# Redesigning a minibinder against an NlpC/P60 protein

The target is an NlpC/P60 domain-containing protein from Coprobacillaceae. Its site combines loops with a helix and neighboring strand residues, and the 63-residue binder meets it with two helices. All structures and binding effects here are model predictions, so experiments could disagree.

Target sequence: MIVILFASVSSSGTSNNASDMPDDGIQGDFDNYEPTGDSELGNKIVKSALSKRGCKYVWGAEGPDEFDCSGLVWWACNENGVTFTRTTAQELSKMGTEVKLHELQPGDIMTFKTDPTYVSHVGIFIGNGMMVHAPNERTVVRVDKVLTSEYWARALYNIRRIY

Starting binder: QEEQEEEDDREQKRLMKEHIKARERFMEKPEDEEGAEEDDREFKRTLKRVQRFLARRAARKAQ

Co-folded model of the target and the binder:
Amino acid sequence: MIVILFASVSSSGTSNNASDMPDDGIQGDFDNYEPTGDSELGNKIVKSALSKRGCKYVWGAEGPDEFDCSGLVWWACNENGVTFTRTTAQELSKMGTEVKLHELQPGDIMTFKTDPTYVSHVGIFIGNGMMVHAPNERTVVRVDKVLTSEYWARALYNIRRIY
Amino acid sequence: QEEQEEEDDREQKRLMKEHIKARERFMEKPEDEEGAEEDDREFKRTLKRVQRFLARRAARKAQ
Repeated sequence: MIVILFASVSSSGTSNNASDMPDDGIQGDFDNYEPTGDSELGNKIVKSALSKRGCKYVWGAEGPDEFDCSGLVWWACNENGVTFTRTTAQELSKMGTEVKLHELQPGDIMTFKTDPTYVSHVGIFIGNGMMVHAPNERTVVRVDKVLTSEYWARALYNIRRIY
Repeated sequence: QEEQEEEDDREQKRLMKEHIKARERFMEKPEDEEGAEEDDREFKRTLKRVQRFLARRAARKAQ
């Protein structure tokens, strides 16, 4: 009997601290969610991202059926005519216009340091203190509390408006 | 009932605004800057107030 071993030579990215995050996302009917931001484009980006709830997290994926955190942002923006080169959460934290937390609106990109040394995660604010994001390999695209979650509110690095 | 909901909406907005301001101050300071520990304590205080208010509001709706 011949046993063929396939060694996967994959250089894993930086260790993701998302394993310390809240275990569950918010349950609810987001299929009928109407974001109320000032920007129609921001609201459309939110709806596009919410339509992907339940899609599996896959490192490096950018849709239409699997996503990582920055891939979901790229995809939701691209679906609505906001185009940019597929990039990382770290680079997204430098793009567009910086938004003050008190000016946060649906469609704004929220970036996080879940690793203290760099921006390691990103999500899309949907209003009502919540975001849609692809958290990690053990999860799916989902909605989490962000403003009333100590974990996410503490990890928040900056906010970008890229449209 | 409707008056209570309007008062709850106003109080929730007030508490959230206070919490957002506290977090925003925390975002704008380096960790080693003087006052960062105080800002962290204020962030935690405002967060607890919002969370407790939301829990009480939810409990009233369940009755």

Below, residues numbered 100 or higher are the target's, and the rest are the binder's. Each variant is built on, and compared with, the best design so far, called the incumbent.

## The target's helix and the loop beside it

Q: Should F26R with F43A raise any concern about binding?

A: No, the pair is predicted to enhance it. F26 in helix 1 grazed target R154, and F43 in helix 2 packed against A153 and R154. Neither new residue keeps a steady contact. Binder R23 and K44 now pack against R154, though R23 loses its hydrogen bonds to the backbone of A153, R154 and L156. Removing the rings may let these residues settle differently, but neither replacement can be credited alone. Both carry forward.

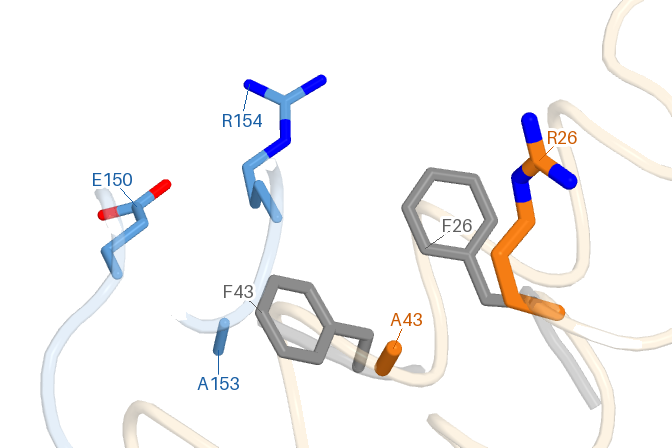
F26R and F43A near target E150, A153 and R154, with old side chains gray, new ones orange and target residues blue. Each close-up shows one of several predicted models, with close polar atoms joined by dashes; the discussion ignores those that don't recur across predictions.

Q: What is the verdict on R23N with E24L?

A: Unfavorable: predicted binding is far weaker. In helix 1, R23 packed against L101, A153 and R154, while E24 lay against K100, L101 and H102 and hydrogen-bonded to H102. The variant has no reliable placement. Asparagine has less reach and leucine's side chain cannot hydrogen-bond, so either could be responsible.

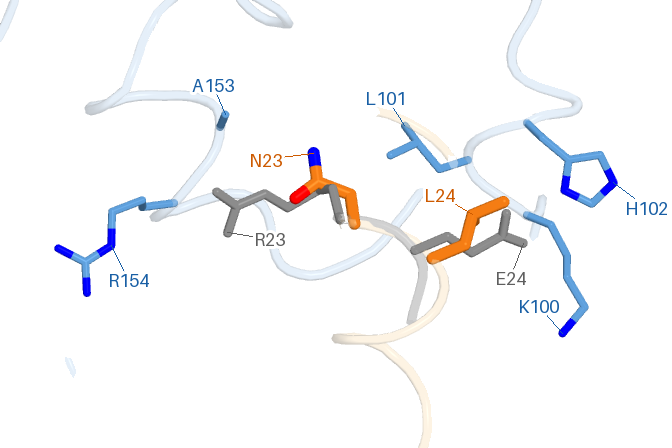
R23N and E24L, overlaid on the earlier pose, near target K100, L101, H102, A153 and R154.

Q: Does R23Y improve binding?

A: No, it makes predicted binding much worse, leaving the pose uncertain. A rigid ring may be unable to follow arginine's flexible path past L101, A153 and R154.

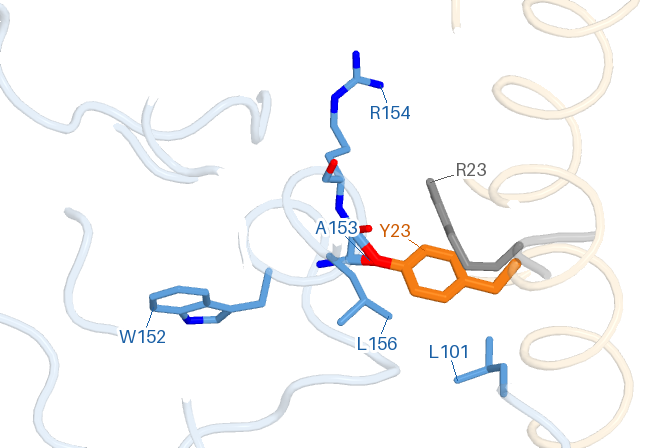
R23Y near target L101, W152, A153, R154 and L156.

Q: Does E28G outperform the incumbent?

A: No, it is predicted to fall far behind, with no dependable pose. E28, in helix 1, formed a salt bridge with target K100. Glycine removes the charge and may also loosen the helix.

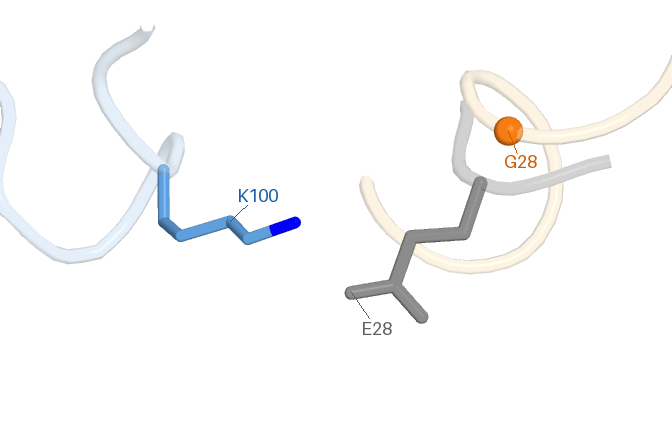
E28G near target K100.

Q: Is binding preserved with E24N and L54K?

A: No, predicted binding drops sharply, and the model cannot place the binder confidently. Asparagine is shorter than E24 and may miss H102. Lysine puts a charge where L54, in helix 2, packed against T148. Their effects cannot be separated.

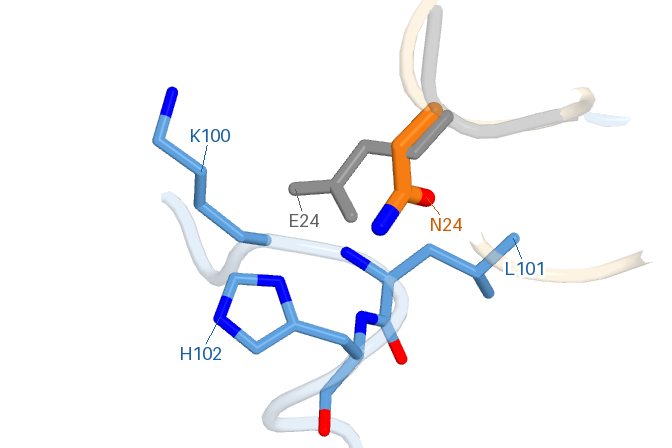
E24N, overlaid on the earlier pose, near target K100, L101 and H102.

Q: Is R23F any cause for worry?

A: Yes, binding is predicted to worsen greatly, without a reliable pose. Phenylalanine fares like tyrosine, so the hydroxyl was probably not the problem. Hydrophobic bulk apparently cannot replace arginine's fit against L101, A153 and R154.

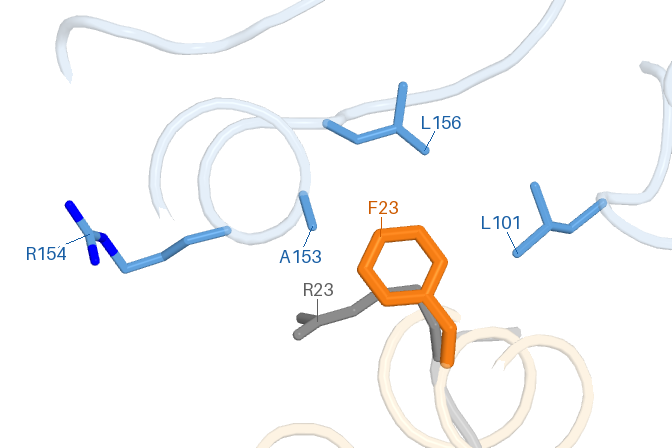
R23F near target L101, A153, R154 and L156.

## The edge at K100

Q: How does E28L fare?

A: Unfavorably: predicted binding is far weaker and the placement uncertain. Leucine suits helices but cannot form the K100 salt bridge, which suggests that glycine's flexibility was not the whole explanation.

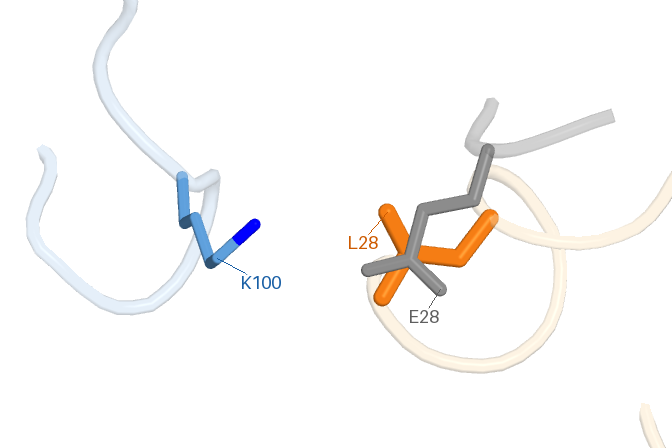
E28L near target K100.

Q: Does E28K strengthen binding?

A: No, predicted binding is much worse, with no trustworthy pose. The replacement puts a positive charge where glutamate paired with K100, plausibly turning attraction into repulsion.

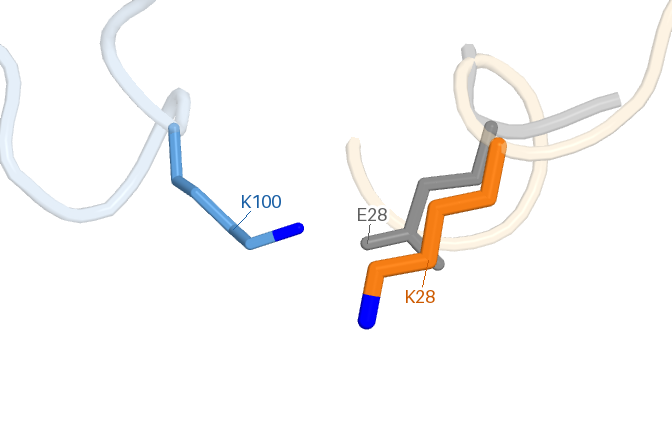
E28K, overlaid on the earlier pose, near target K100.

Q: Does E28Q beat the incumbent?

A: No, it is computed to trail badly, also without a settled pose. Glutamine keeps nearly the shape of glutamate but is neutral. All four replacements here remove the negative charge, making that the likeliest shared cause.

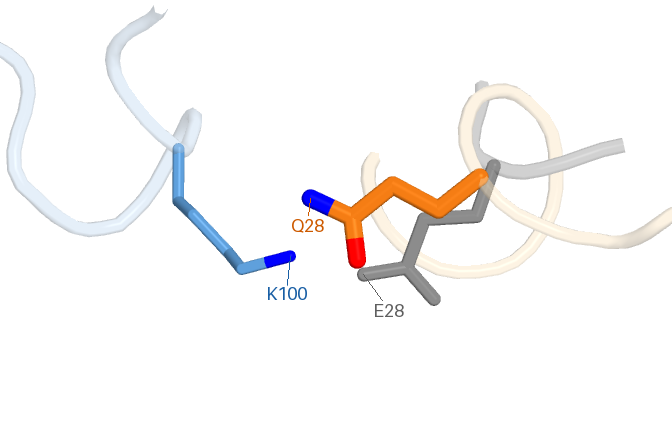
E28Q, overlaid on the earlier pose, near target K100.

## Around E150 and R154

Q: Does binding hold up with K44Q?

A: No, it is predicted to fall steeply, and no convincing pose emerges. K44, in helix 2, packed against R154 despite their like charges. Glutamine should relieve that repulsion, so the result suggests that length or positive charge matters more here.

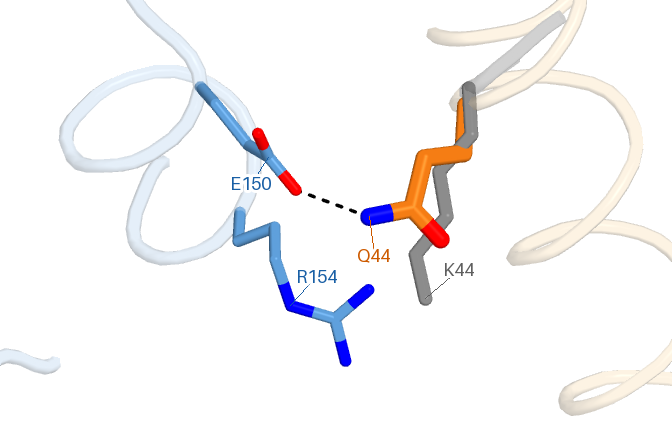
K44Q near target E150 and R154.

Q: Should L47Y worry us?

A: Yes, binding is expected to worsen greatly, with the placement left in doubt. L47, in helix 2, packed against T148 and E150. Tyrosine's larger, flatter side chain may not fit that space.

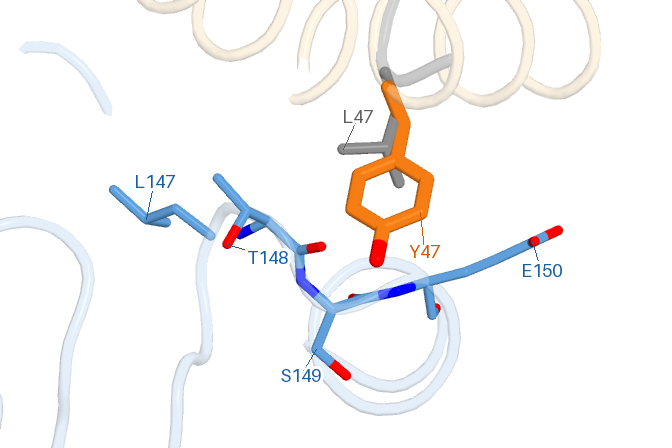
L47Y, overlaid on the earlier pose, near target L147, T148, S149 and E150.

Q: What is the verdict on K44R?

A: Favorable: predicted binding is stronger. Like lysine, arginine packs against R154 with the two positive charges close together. Elsewhere, binder R23 regains its hydrogen bond to the A153 backbone. Arginine's flat, charge-spreading tip may sit more comfortably beside another arginine, although the contacts at position 44 do not themselves explain the gain. K44R joins the incumbent.

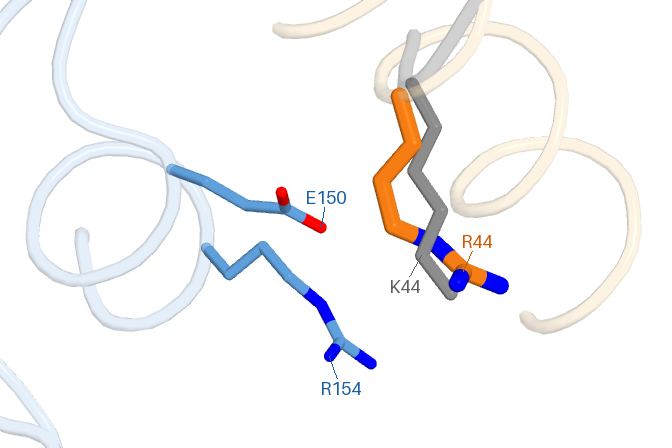
K44R near target E150 and R154.

Q: Does R23E improve binding?

A: No, predicted binding is worse. Glutamate still packs against L101 but loses the packing on A153 and R154 and the hydrogen bond to the A153 backbone. Binder R26 picks up hydrogen bonds to the A153 and L156 backbone, and M27 packs against N158, apparently without compensating. Glutamate is shorter than arginine and cannot donate a hydrogen bond to a backbone carbonyl.

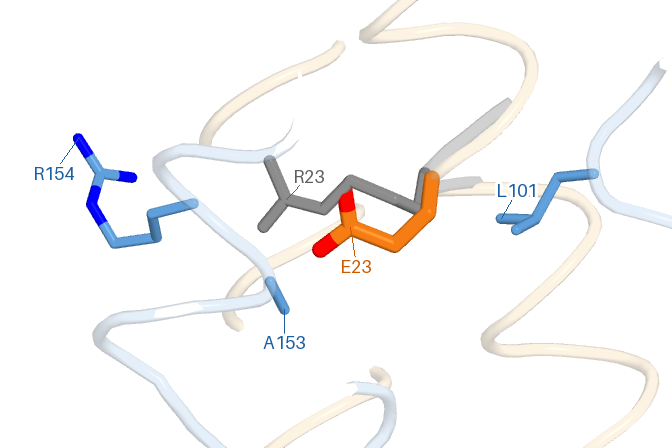
R23E near target L101, A153 and R154.

Q: Does R44H with K48R outperform the incumbent?

A: No, it is predicted to underperform by a wide margin, with no secure pose. R44 packed against R154, and K48, also in helix 2, formed a salt bridge with E150. Histidine is shorter and mostly neutral, echoing K44Q, but arginine at 48 could also disturb the fit.

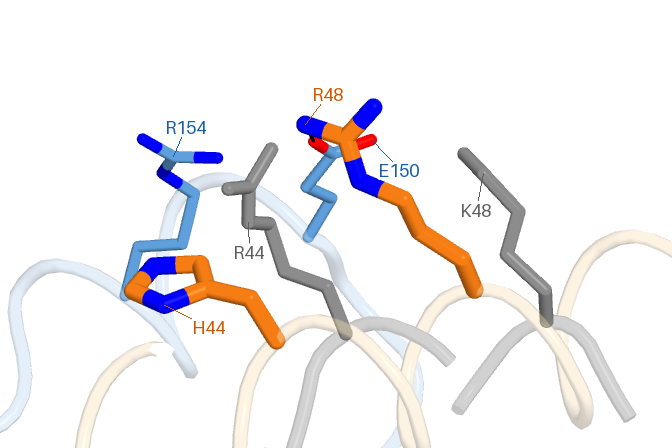
R44H and K48R near target E150 and R154.

## The binder's loop and the helices flanking it

Q: Is binding preserved with E31D?

A: Yes, predicted binding is essentially unchanged. E31, in the binder's loop, only brushed target P116. Aspartate forms a salt bridge with K113, while binder R23 stops packing against R154. The gain and loss may cancel, and the incumbent keeps E31.

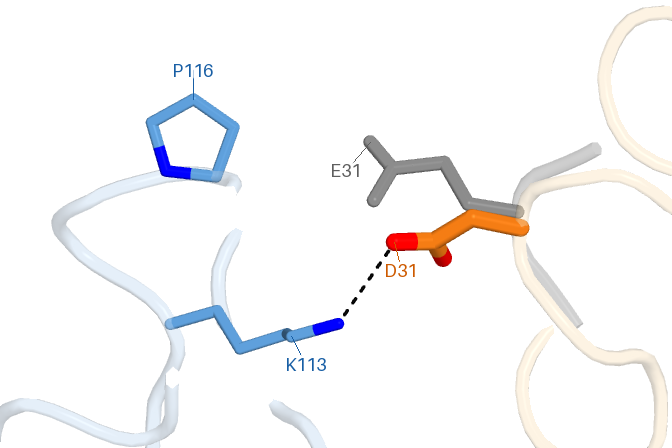
E31D near target K113 and P116.

Q: Is there reason to worry about E24Q with L47T?

A: Yes, binding is predicted to deteriorate severely, with no reliable placement. E24 packed along K100, L101 and H102, hydrogen-bonding to both the side chain and backbone of H102. Glutamine alters that bonding and removes the charge. Threonine offers less surface than leucine to T148 and E150. Either could account for the loss.

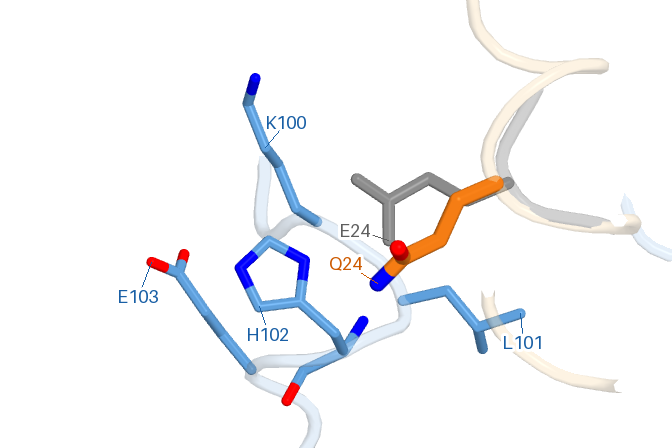
E24Q, overlaid on the earlier pose, near target K100, L101, H102 and E103.

## The whole interface

The best design carries F26R, F43A and K44R. Its predicted binding is far better than the starting design's, and its interface is modelled with confidence.

Final binder: QEEQEEEDDREQKRLMKEHIKARERRMEKPEDEEGAEEDDREARRTLKRVQRFLARRAARKAQ

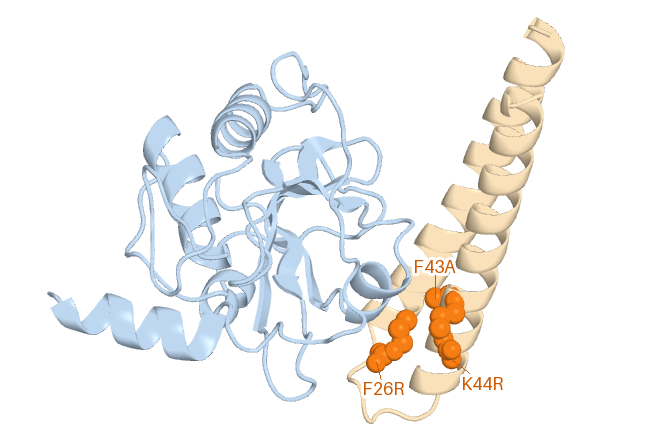
The final complex, with the target pale blue, the binder pale orange and side chains that differ from the start as orange spheres.

On helix 1, the predictions favor arginine at 23, reaching across target L101, A153 and R154 and hydrogen-bonding to the A153 backbone. They also favor keeping E24 against H102, though it was only replaced alongside other residues. Glutamate is preferred at 28, even though its K100 salt bridge is not among the final contacts. M16, I20 and M27 supply nonpolar packing on L147, T148, L101, H102 and L156, and H19 hydrogen-bonds to the L147 backbone, but none of these four was varied.

On helix 2, the predictions favor a long, positive side chain at 44, preferably arginine, and leucine at 47 against T148 and E150. D40 and K48 form salt bridges with R154 and E150, and Q51 hydrogen-bonds to the T148 backbone, though their individual worth is untested. Arginine at 26 and alanine at 43 are favored as a pair over the two phenylalanines.

The models argue against aromatic rings at 23 or 47, glutamate at 23, removing the negative charge at 28, and glutamine at 44, even though it would remove a like-charge contact with R154.